The target was an Asp23/Gls24 family envelope stress response protein from Chloroflexota.

Target sequence: MKAAAPPPGRIQIAPAAIAKIAAHSARLSYGIVGMAAKDTADMLAGALTPDAHKGVHIRINADETVTIDIYVILEHGTNIQAVARSAANTVRHHVQLATGLTVQQVNVLVRGLRMASGK

Starting antibody Fv, numbered sequentially along each chain: VH: EVQLVESGAEVKKPGSSVKVSCKASGDNALVHPISWVRQAPGQGLEWMGGIIILIDLTNYAQKFQGRVTITADESTSTAYMELSSLRSEDTAVYYCAREDMETSSSGRPSFGLDVWGQGTTVTVSS VL: QSALTQPASVSGSLGQSVTISCTGSSSHPIGDLSVSWYQQHPGKAPNLMIYDSTRASGVSNRFSGSKSGNTASLTISGLQAEDEADYYCSSVGSNFKWVFGGGTKLTVL

Backbone model:
């Protein structure tokens, strides 16, 4: 007996895959130097699921739109509001491009600032 | 500036398999879906399937289900298309193409295959 | 047989306008789908011209796209010799399965 064939249309996309796209896209954004856990529980969950999700939380809304929270560390000296807005736009664009899902909202939550290495 | 570079031309015997590579460049290459489209001599364009490299998510045209396998290597931003049980009618140029999106002021997305590889000619002959 | 119907050929004189149609079927309606247009010269890869009604980067404003009901249209105004090529429409929806039309050969007289 064989496993069931894949569905013929768009496959339901797991939140983990959405989170991987979001995290990848956020880290490409100018001014973001890292992702941060929301809290201690999130930090522990991230340590147990190493490929995704550090500082990215995905909610699939009832209407099948997506809400994304990203928790970031910014480079010291950047314009925080401009970087956050740019990151939100980039994450929305890439998630919509890759998944076809409508992103209702991207919330960028700055958890800290870091100096660039003295290099 | 995005480019898709395909592997070179191939001559194959009936019943064998061919595997064509498509290396994508660019900072966001891993999130753009990559499609495979073929064109037999004198014929139109025919979509075979596609992949999102970053998440290894594949989608196949029903006509090719069971004969085509699309894979990727995230570390090299490369997609692969393998077509098995080759027949003479599989003689074609095989393109990879990148999907991109525009969002209108109304918020409605529009999709297009905005970057194409140079094409890989596969000839199946006895 | 393609689910998108294009005329096999169209022709127009230098400087005139032509319109190439792309019609879905009852089993493959395109009203809610994204439709794109591609130009292909002999021996070359296809080139994206139009996403729905938006021109791709670098494409002349002589090219325009529209859609009404189940028919998408590509209009080329001010025909030039280099416009002689094959033209394909394609549709895609949220399932990310692409469908191409059979293609239209444009001859510039």
């Amino acid at each position: 007996m064989k496993a069931a064939a894949p569905p013929p249309g768009r496959i339901q996309i797991a939140p983990a895959a959405i989170a991987k796209i979001a995290a990848h896209s956020a880290r490409l954004s100018y001014g973001i130097v890292g992702m941060a856990a929301k809290d201690t529980a999130d930090m522990l969950a991230g340590a147990l699921t190493p490929d995704a999700h550090k500082g990215v939380h995905i909610r699939i809304n009832a209407d099948e739109t997506v809400t994304i929270d990203i928790y970031v560390i910014l480079e010291h000296g950047t314009n925080i509001q401009a970087v956050a807005r740019s990151a939100a736009n980039t994450v929305r664009h890439h998630v919509q491009l890759a998944t076809g899902l409508t992103v209702q909202q991207v919330n960028v939550l700055v958890r800290g600032l870091r100096m660039a290495s003295g290099k | 500036e995005v480019q898709l570079v395909e592997s070179g031309a191939e001559v194959k015997k009936p019943g064998s398999s061919v595997k064509v590579s498509c290396k994508a460049s660019g900072d966001n290459a891993l999130v753009h879906p990559i499609s495979w489209v073929r064109q037999a001599p004198g014929q139109g364009l025919e979509w075979m399937g596609g992949i999102i490299i970053l998440i290894d998510l594949t989608n196949y045209a029903q006509k090719f289900q069971g004969r085509v396998t699309i894979t990727a290597d995230e570390s090299t931003s490369t997609a692969y298309m393998e077509l098995s049980s080759l027949r003479s009618e599989d003689t074609a140029v095989y393109y990879c193409a990148r999907e991109d999106m525009e969002t209108s002021s109304s918020g409605r997305p529009s999709f297009g295959l905005d970057v194409w590889g140079q094409g890989t000619t596969v000839t199946v002959s006895s | 047989q393609s689910a998108l119907t294009q005329p096999a050929s169209v022709s127009g004189s230098l400087g005139q306008s032509v319109t190439i149609s792309c019609t879905g079927s009852s089993s493959h309606p395109i009203g809610d789908l994204s439709v794109s247009w591609y130009q292909q010269h002999p021996g070359k890869a296809p080139n994206l011209m139009i996403y729905d009604s938006t021109r791709a980067s670098g494409v002349s404003n002589r090219f325009s796209g529209s859609k009404s009901g189940n028919t998408a249209s590509l209009t080329i105004s001010g025909l030039q010799a280099e416009d002689e090529a094959d033209y394909y429409c394609s549709s895609v929806g949220s399932n990310f399965k692409w469908v191409f039309g059979g293609g239209t050969k444009l001859t510039v007289l």

All structures and binding changes described here were predicted by computation, and none was observed experimentally.

## Mutant 1: heavy-chain Leu30Val

The binder bearing heavy-chain Leu30Val was predicted to hold the target better than the starting design. In CDR-H1, both leucine and valine lay against target His24, so the shorter side chain preserved the contact. Elsewhere, heavy-chain His32 gained a hydrogen bond to target His94 and heavy-chain Ile55 reached target Ile13, while light-chain Phe96 lost touch with target Thr99. Valine may have let the loop settle more closely, and this mutant became the parent.

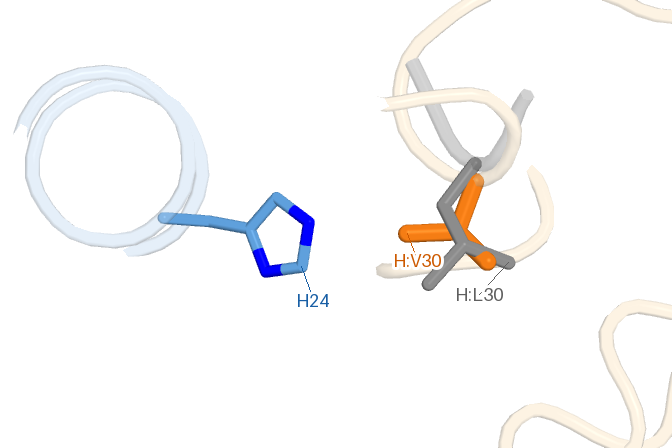
Heavy-chain Leu30Val beside target His24, with the old side chain in gray, the new one in orange and the target in blue. Throughout, dashed lines are the polar contacts of just the one model drawn; the discussion ignores those that don't recur across predictions.

## Mutant 2: heavy-chain Ile55Phe/Leu57Glu

Following heavy-chain Ile55Phe/Leu57Glu, predicted binding fell sharply. In the parent's CDR-H2, Ile55 rested on target Ile13, Ala17 and Ile21, and Leu57 on target Arg10 and Ile13. The mutant could not be placed reliably on the target. A bulky ring or a carboxylate could each have disturbed this largely nonpolar patch, and the pair was dropped.

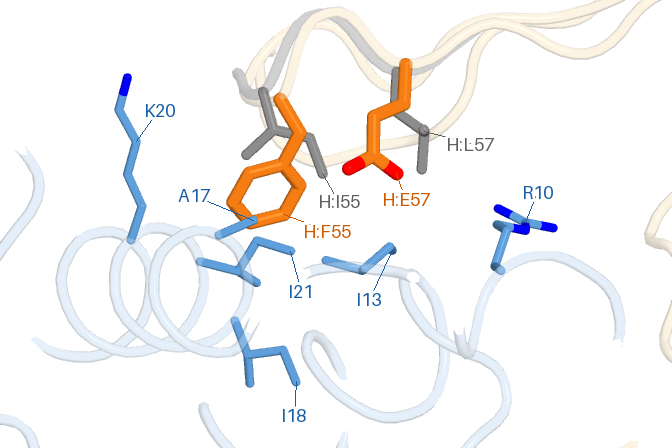
Heavy-chain Ile55Phe/Leu57Glu overlaid on the parent's pose, near target Arg10, Ile13, Ala17 and Ile21.

## Mutant 3: heavy-chain Met101Tyr/light-chain Asn95Ser

Heavy-chain Met101Tyr/light-chain Asn95Ser rendered the binder far weaker in the model and was discarded. In CDR-H3, Met101 had fitted against target His93, Gln96 and Leu97, whereas Asn95 in CDR-L3 only grazed target Gly9. No dependable complex emerged. A rigid tyrosine may have fitted poorly where flexible methionine lay, although the two replacements were not separated.

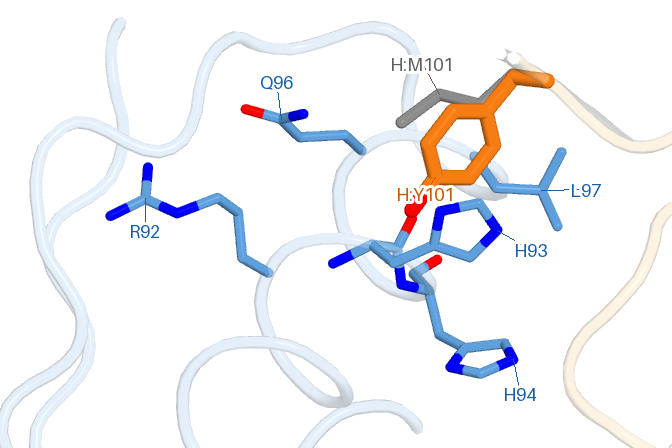
Heavy-chain Met101Tyr overlaid on the parent's pose, near target His93, Gln96 and Leu97.

## Mutant 4: heavy-chain Asn28Ser/Glu99Leu

Placed in the parent, heavy-chain Asn28Ser/Glu99Leu appeared highly unfavorable to computed binding. Asn28 in CDR-H1 had hydrogen-bonded to target His24, Ser25 and His94 and touched target Leu28. Glu99 in CDR-H3 had formed a salt bridge with target Arg10 and leaned on target Leu97. With polar contacts at stake in both places and no trustworthy structure, this mutant alone could not show which mattered. The parent was retained.

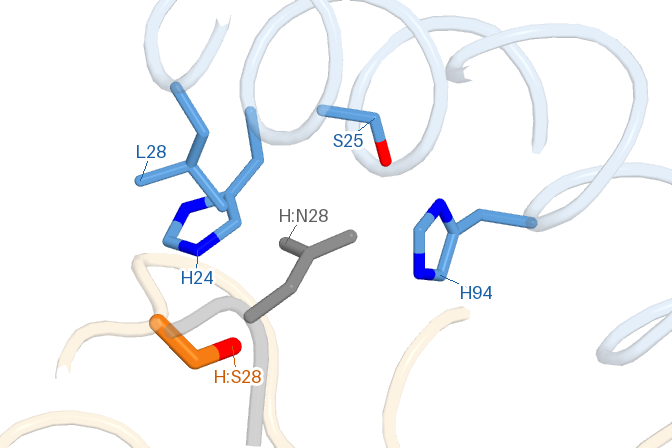
Heavy-chain Asn28Ser overlaid on the parent's pose, near target His24, Ser25, Leu28 and His94.

## Mutant 5: heavy-chain Asn28Ser

The mutant with heavy-chain Asn28Ser alone was predicted to gain affinity and became the parent. Serine gave up the asparagine's hydrogen bonds and merely brushed target Leu28 and His94, while heavy-chain Ile55 traded target Ile13 for Lys20. These contacts did not explain the gain. The result did, however, point to Glu99Leu as the likely cause of the preceding loss.

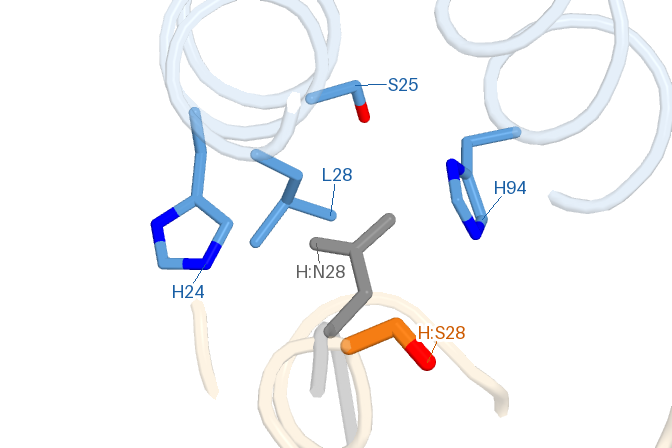
Heavy-chain Asn28Ser with target His24, Ser25, Leu28 and His94.

## Mutant 6: heavy-chain Thr103Gln

In the calculations, heavy-chain Thr103Gln left binding about unchanged. The CDR-H3 threonine had scarcely reached target Gln96, and the longer glutamine formed a hydrogen bond to it. That bond may only have repaid the cost of displacing water and ordering a flexible side chain. The replacement was not kept.

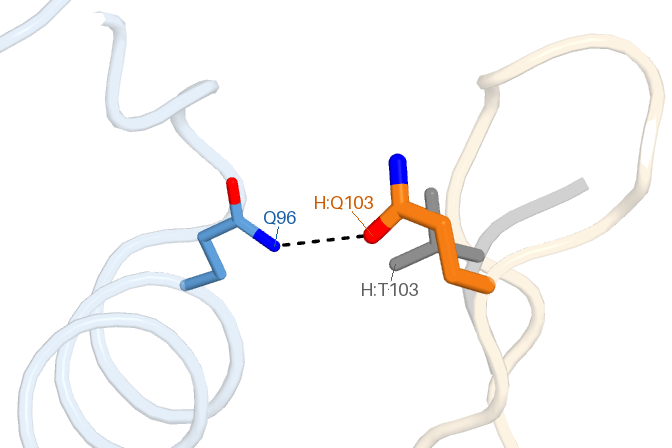
Heavy-chain Thr103Gln with target Gln96.

## Mutant 7: heavy-chain Asp114Gly

The binder carrying heavy-chain Asp114Gly was expected to hold the target less well than the parent. Neither residue at this CDR-H3 position made a lasting target contact. However, heavy-chain Asp100 lost its hydrogen bond to target His93, while light-chain Phe96 picked up target Ala98. Glycine may have acted indirectly by loosening the loop, and aspartate stayed.

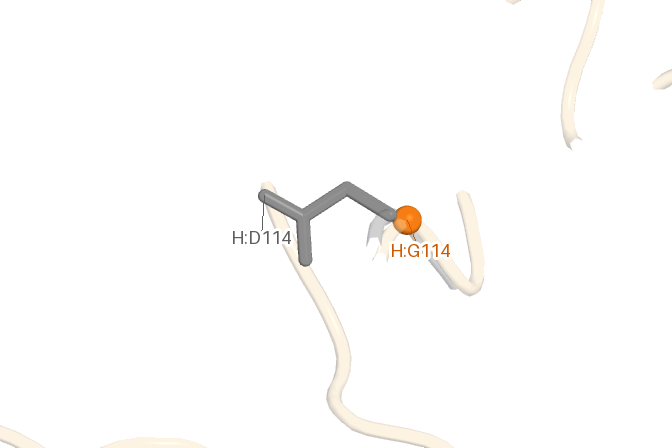
Heavy-chain Asp114Gly, with no target residue near enough to be drawn.

## Mutant 8: heavy-chain His32Phe/Phe111Glu

After heavy-chain His32Phe/Phe111Glu, modelled binding was greatly reduced, and the pair was set aside. His32 in CDR-H1 and Phe111 in CDR-H3 had both pressed against target Leu97. The mutant's position on the target was uncertain. A charge beside that leucine was a plausible cause, but replacing the polar histidine could also have contributed.

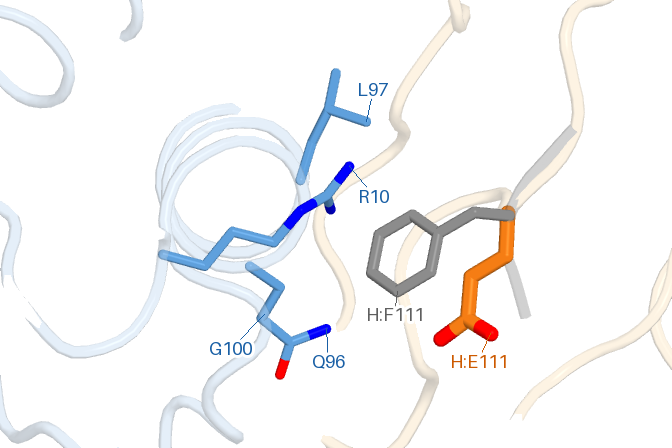
Heavy-chain Phe111Glu overlaid on the parent's pose, near target Arg10, Gln96, Leu97 and Gly100.

## Mutant 9: light-chain Ser94Leu

Light-chain Ser94Leu made the antibody a much poorer binder in the prediction, with no reliable bound arrangement. The CDR-L3 serine had only skimmed target Gly9, Arg10 and Ile11. Light contact need not mean spare room, and leucine may have crowded this target loop. Serine was retained.

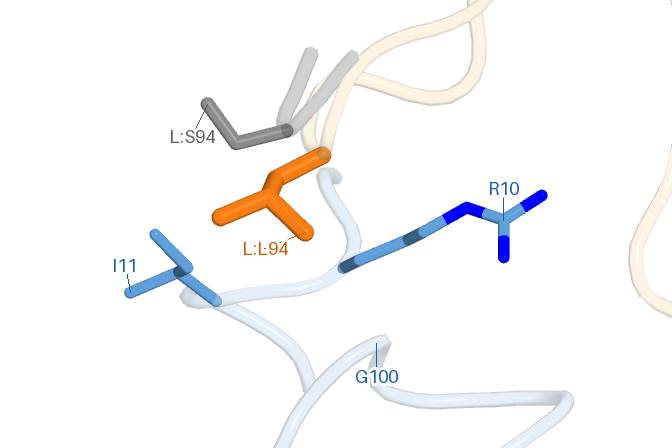
Light-chain Ser94Leu overlaid on the parent's pose, near target Arg10, Ile11 and Gly100.

## Mutant 10: heavy-chain Asp100Asn

Heavy-chain Asp100Asn seemed strongly detrimental to predicted binding and was rejected. The CDR-H3 aspartate had hydrogen-bonded to target His93, and the mutant gave no credible complex for comparison. Since asparagine is nearly the same size, the loss suggested a need for the carboxylate, either as a partner for histidine or as a support for the loop.

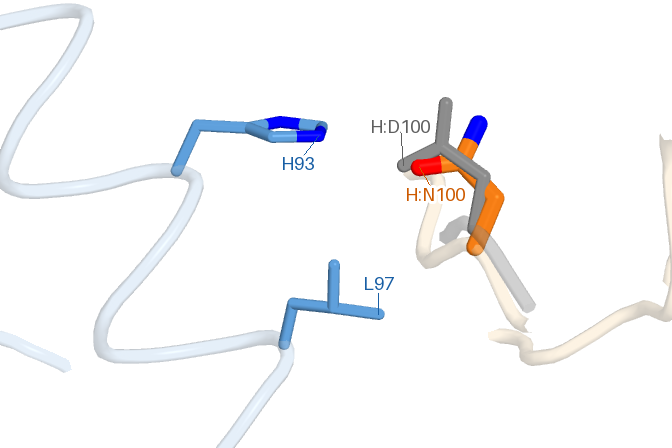
Heavy-chain Asp100Asn overlaid on the parent's pose, near target His93 and Leu97.

## Mutant 11: heavy-chain Phe111Thr

The heavy-chain Phe111Thr mutant was computed to lose affinity. Phenylalanine had covered part of target Leu97, whereas threonine made no persistent target contact. The smaller side chain probably left a gap in the hydrophobic packing, and the parent kept its ring.

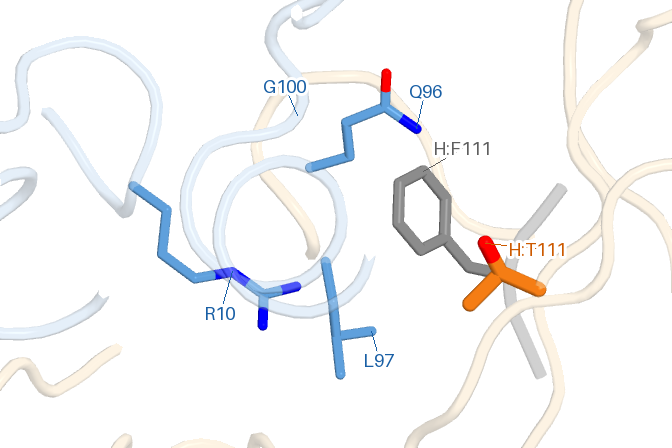
Heavy-chain Phe111Thr with target Arg10, Gln96, Leu97 and Gly100.

## Mutant 12: heavy-chain Pro33Glu

Heavy-chain Pro33Glu was predicted to weaken binding severely and went no further. The CDR-H1 proline had sat against target Leu97, and the glutamate's contacts could not be established. The replacement probably brought charge into a nonpolar contact, and it may also have relaxed a useful backbone constraint.

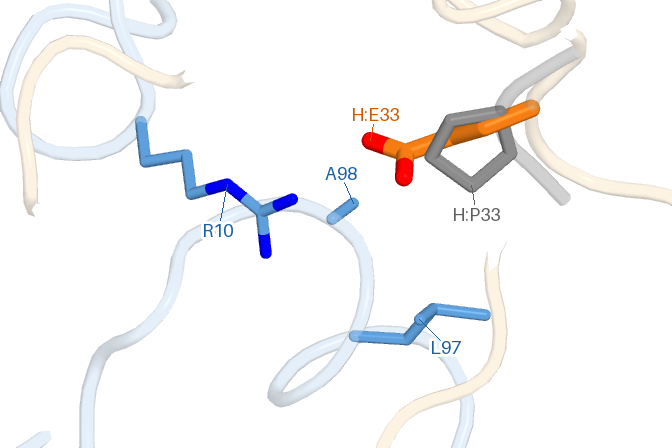
Heavy-chain Pro33Glu overlaid on the parent's pose, near target Arg10, Leu97 and Ala98.

## Mutant 13: heavy-chain Pro109Met/light-chain Asn95Asp

With heavy-chain Pro109Met/light-chain Asn95Asp, the binder was modelled as gripping the target better than the parent. Pro109 in CDR-H3 had made no stable contact, but methionine reached target Gln96 and Gly100. Light-chain position 95 had no regular target partner before or after. The added packing was a plausible explanation, although neither replacement was tested alone. Both passed into the new parent.

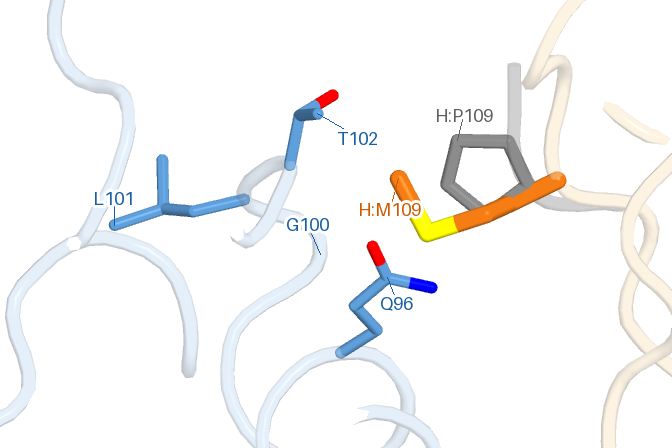
Heavy-chain Pro109Met with target Gln96, Gly100, Leu101 and Thr102.

## Mutant 14: heavy-chain Val31Asn

Following heavy-chain Val31Asn, computed binding dropped steeply, leaving no well-defined complex. The CDR-H1 valine had nestled against target His24 and His94, both in helices. A polar amide presumably could not replace its compact nonpolar surface against those rings, and valine remained.

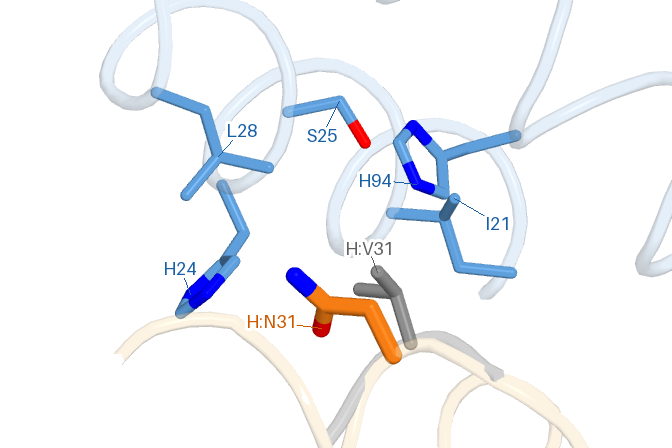
Heavy-chain Val31Asn overlaid on the parent's pose, near target Ile21, His24 and His94.

## Mutant 15: light-chain Phe96Glu

Light-chain Phe96Glu left the binder's predicted strength about the same. The CDR-L3 phenylalanine had contacted target Arg10, Thr99 and Gly100. Glutamate kept only the arginine contact but added a salt bridge to it, and heavy-chain Phe111 also came against that arginine. These gains may have offset the lost packing. The replacement was not adopted.

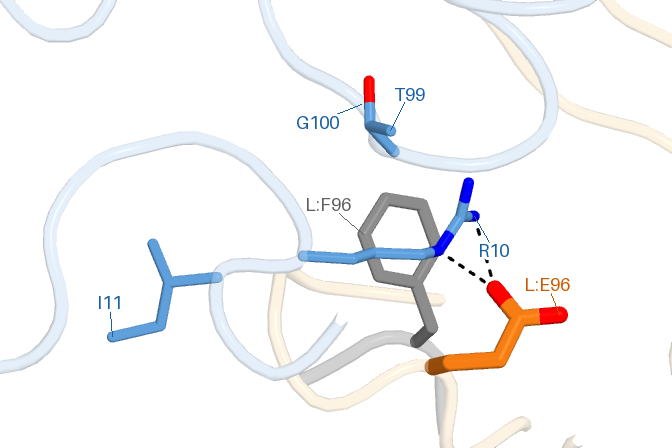
Light-chain Phe96Glu with target Arg10, Ile11, Thr99 and Gly100.

## Mutant 16: heavy-chain Glu99Phe

Introduced into the parent, heavy-chain Glu99Phe appeared very unfavorable to modelled binding and was discarded. It removed the carboxylate that paired with target Arg10, and no convincing placement was found. Together with the mutant containing Glu99Leu, this suggested that a hydrophobic side chain could not stand in for the salt bridge.

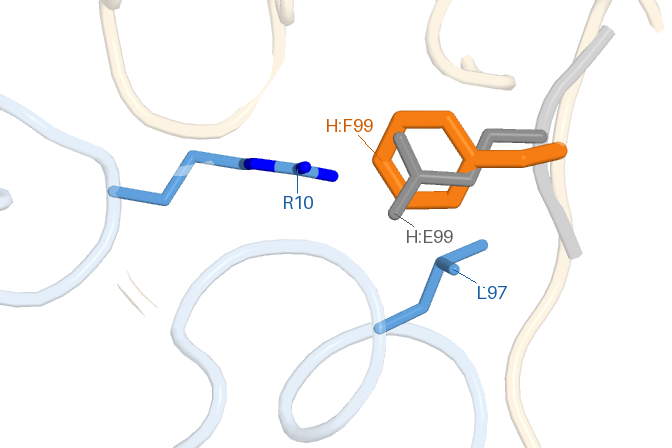
Heavy-chain Glu99Phe overlaid on the parent's pose, near target Arg10 and Leu97.

## The resulting design

The best design was mutant 13, which carried heavy-chain Asn28Ser/Leu30Val/Pro109Met and light-chain Asn95Asp. It was predicted to bind far better than the starting design, with a confidently modelled interface.

Final sequence: VH: EVQLVESGAEVKKPGSSVKVSCKASGDSAVVHPISWVRQAPGQGLEWMGGIIILIDLTNYAQKFQGRVTITADESTSTAYMELSSLRSEDTAVYYCAREDMETSSSGRMSFGLDVWGQGTTVTVSS VL: QSALTQPASVSGSLGQSVTISCTGSSSHPIGDLSVSWYQQHPGKAPNLMIYDSTRASGVSNRFSGSKSGNTASLTISGLQAEDEADYYCSSVGSDFKWVFGGGTKLTVL

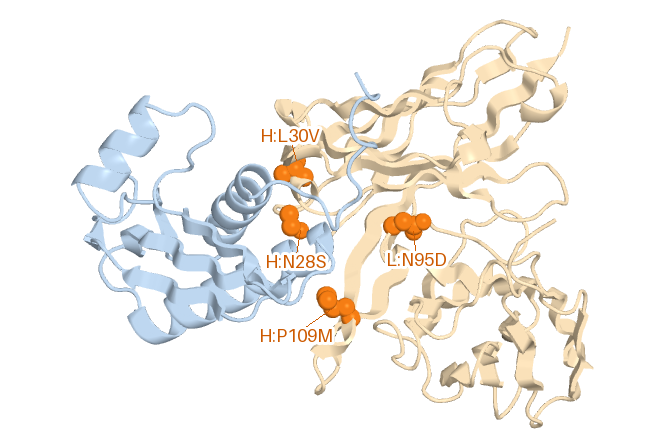
The whole final complex, with the target in pale blue, the binder in pale orange and side chains that differ from the start as orange spheres.

The predictions favored a mostly nonpolar heavy-chain surface against the target's helices. Heavy-chain His32, Pro33, Met101 and Phe111 surrounded target Leu97, and compact valines at heavy-chain positions 30 and 31 met target His24. The aliphatic heavy-chain Leu54, Ile55 and Leu57 covered the patch around target Ile13, Ala17 and Ile21. Acidic side chains were preferred where they had partners: heavy-chain Glu99 with target Arg10, and heavy-chain Asp100 with target His93.

Around this core, the predictions favored serine at heavy-chain position 28, and heavy-chain Met109 together with light-chain Asp95. Light-chain position 96 accepted either phenylalanine or glutamate. The changes to avoid were polar or charged groups in the heavy chain's nonpolar contacts, loss of either paired acid, a bulky residue at light-chain position 94, and glycine at heavy-chain position 114.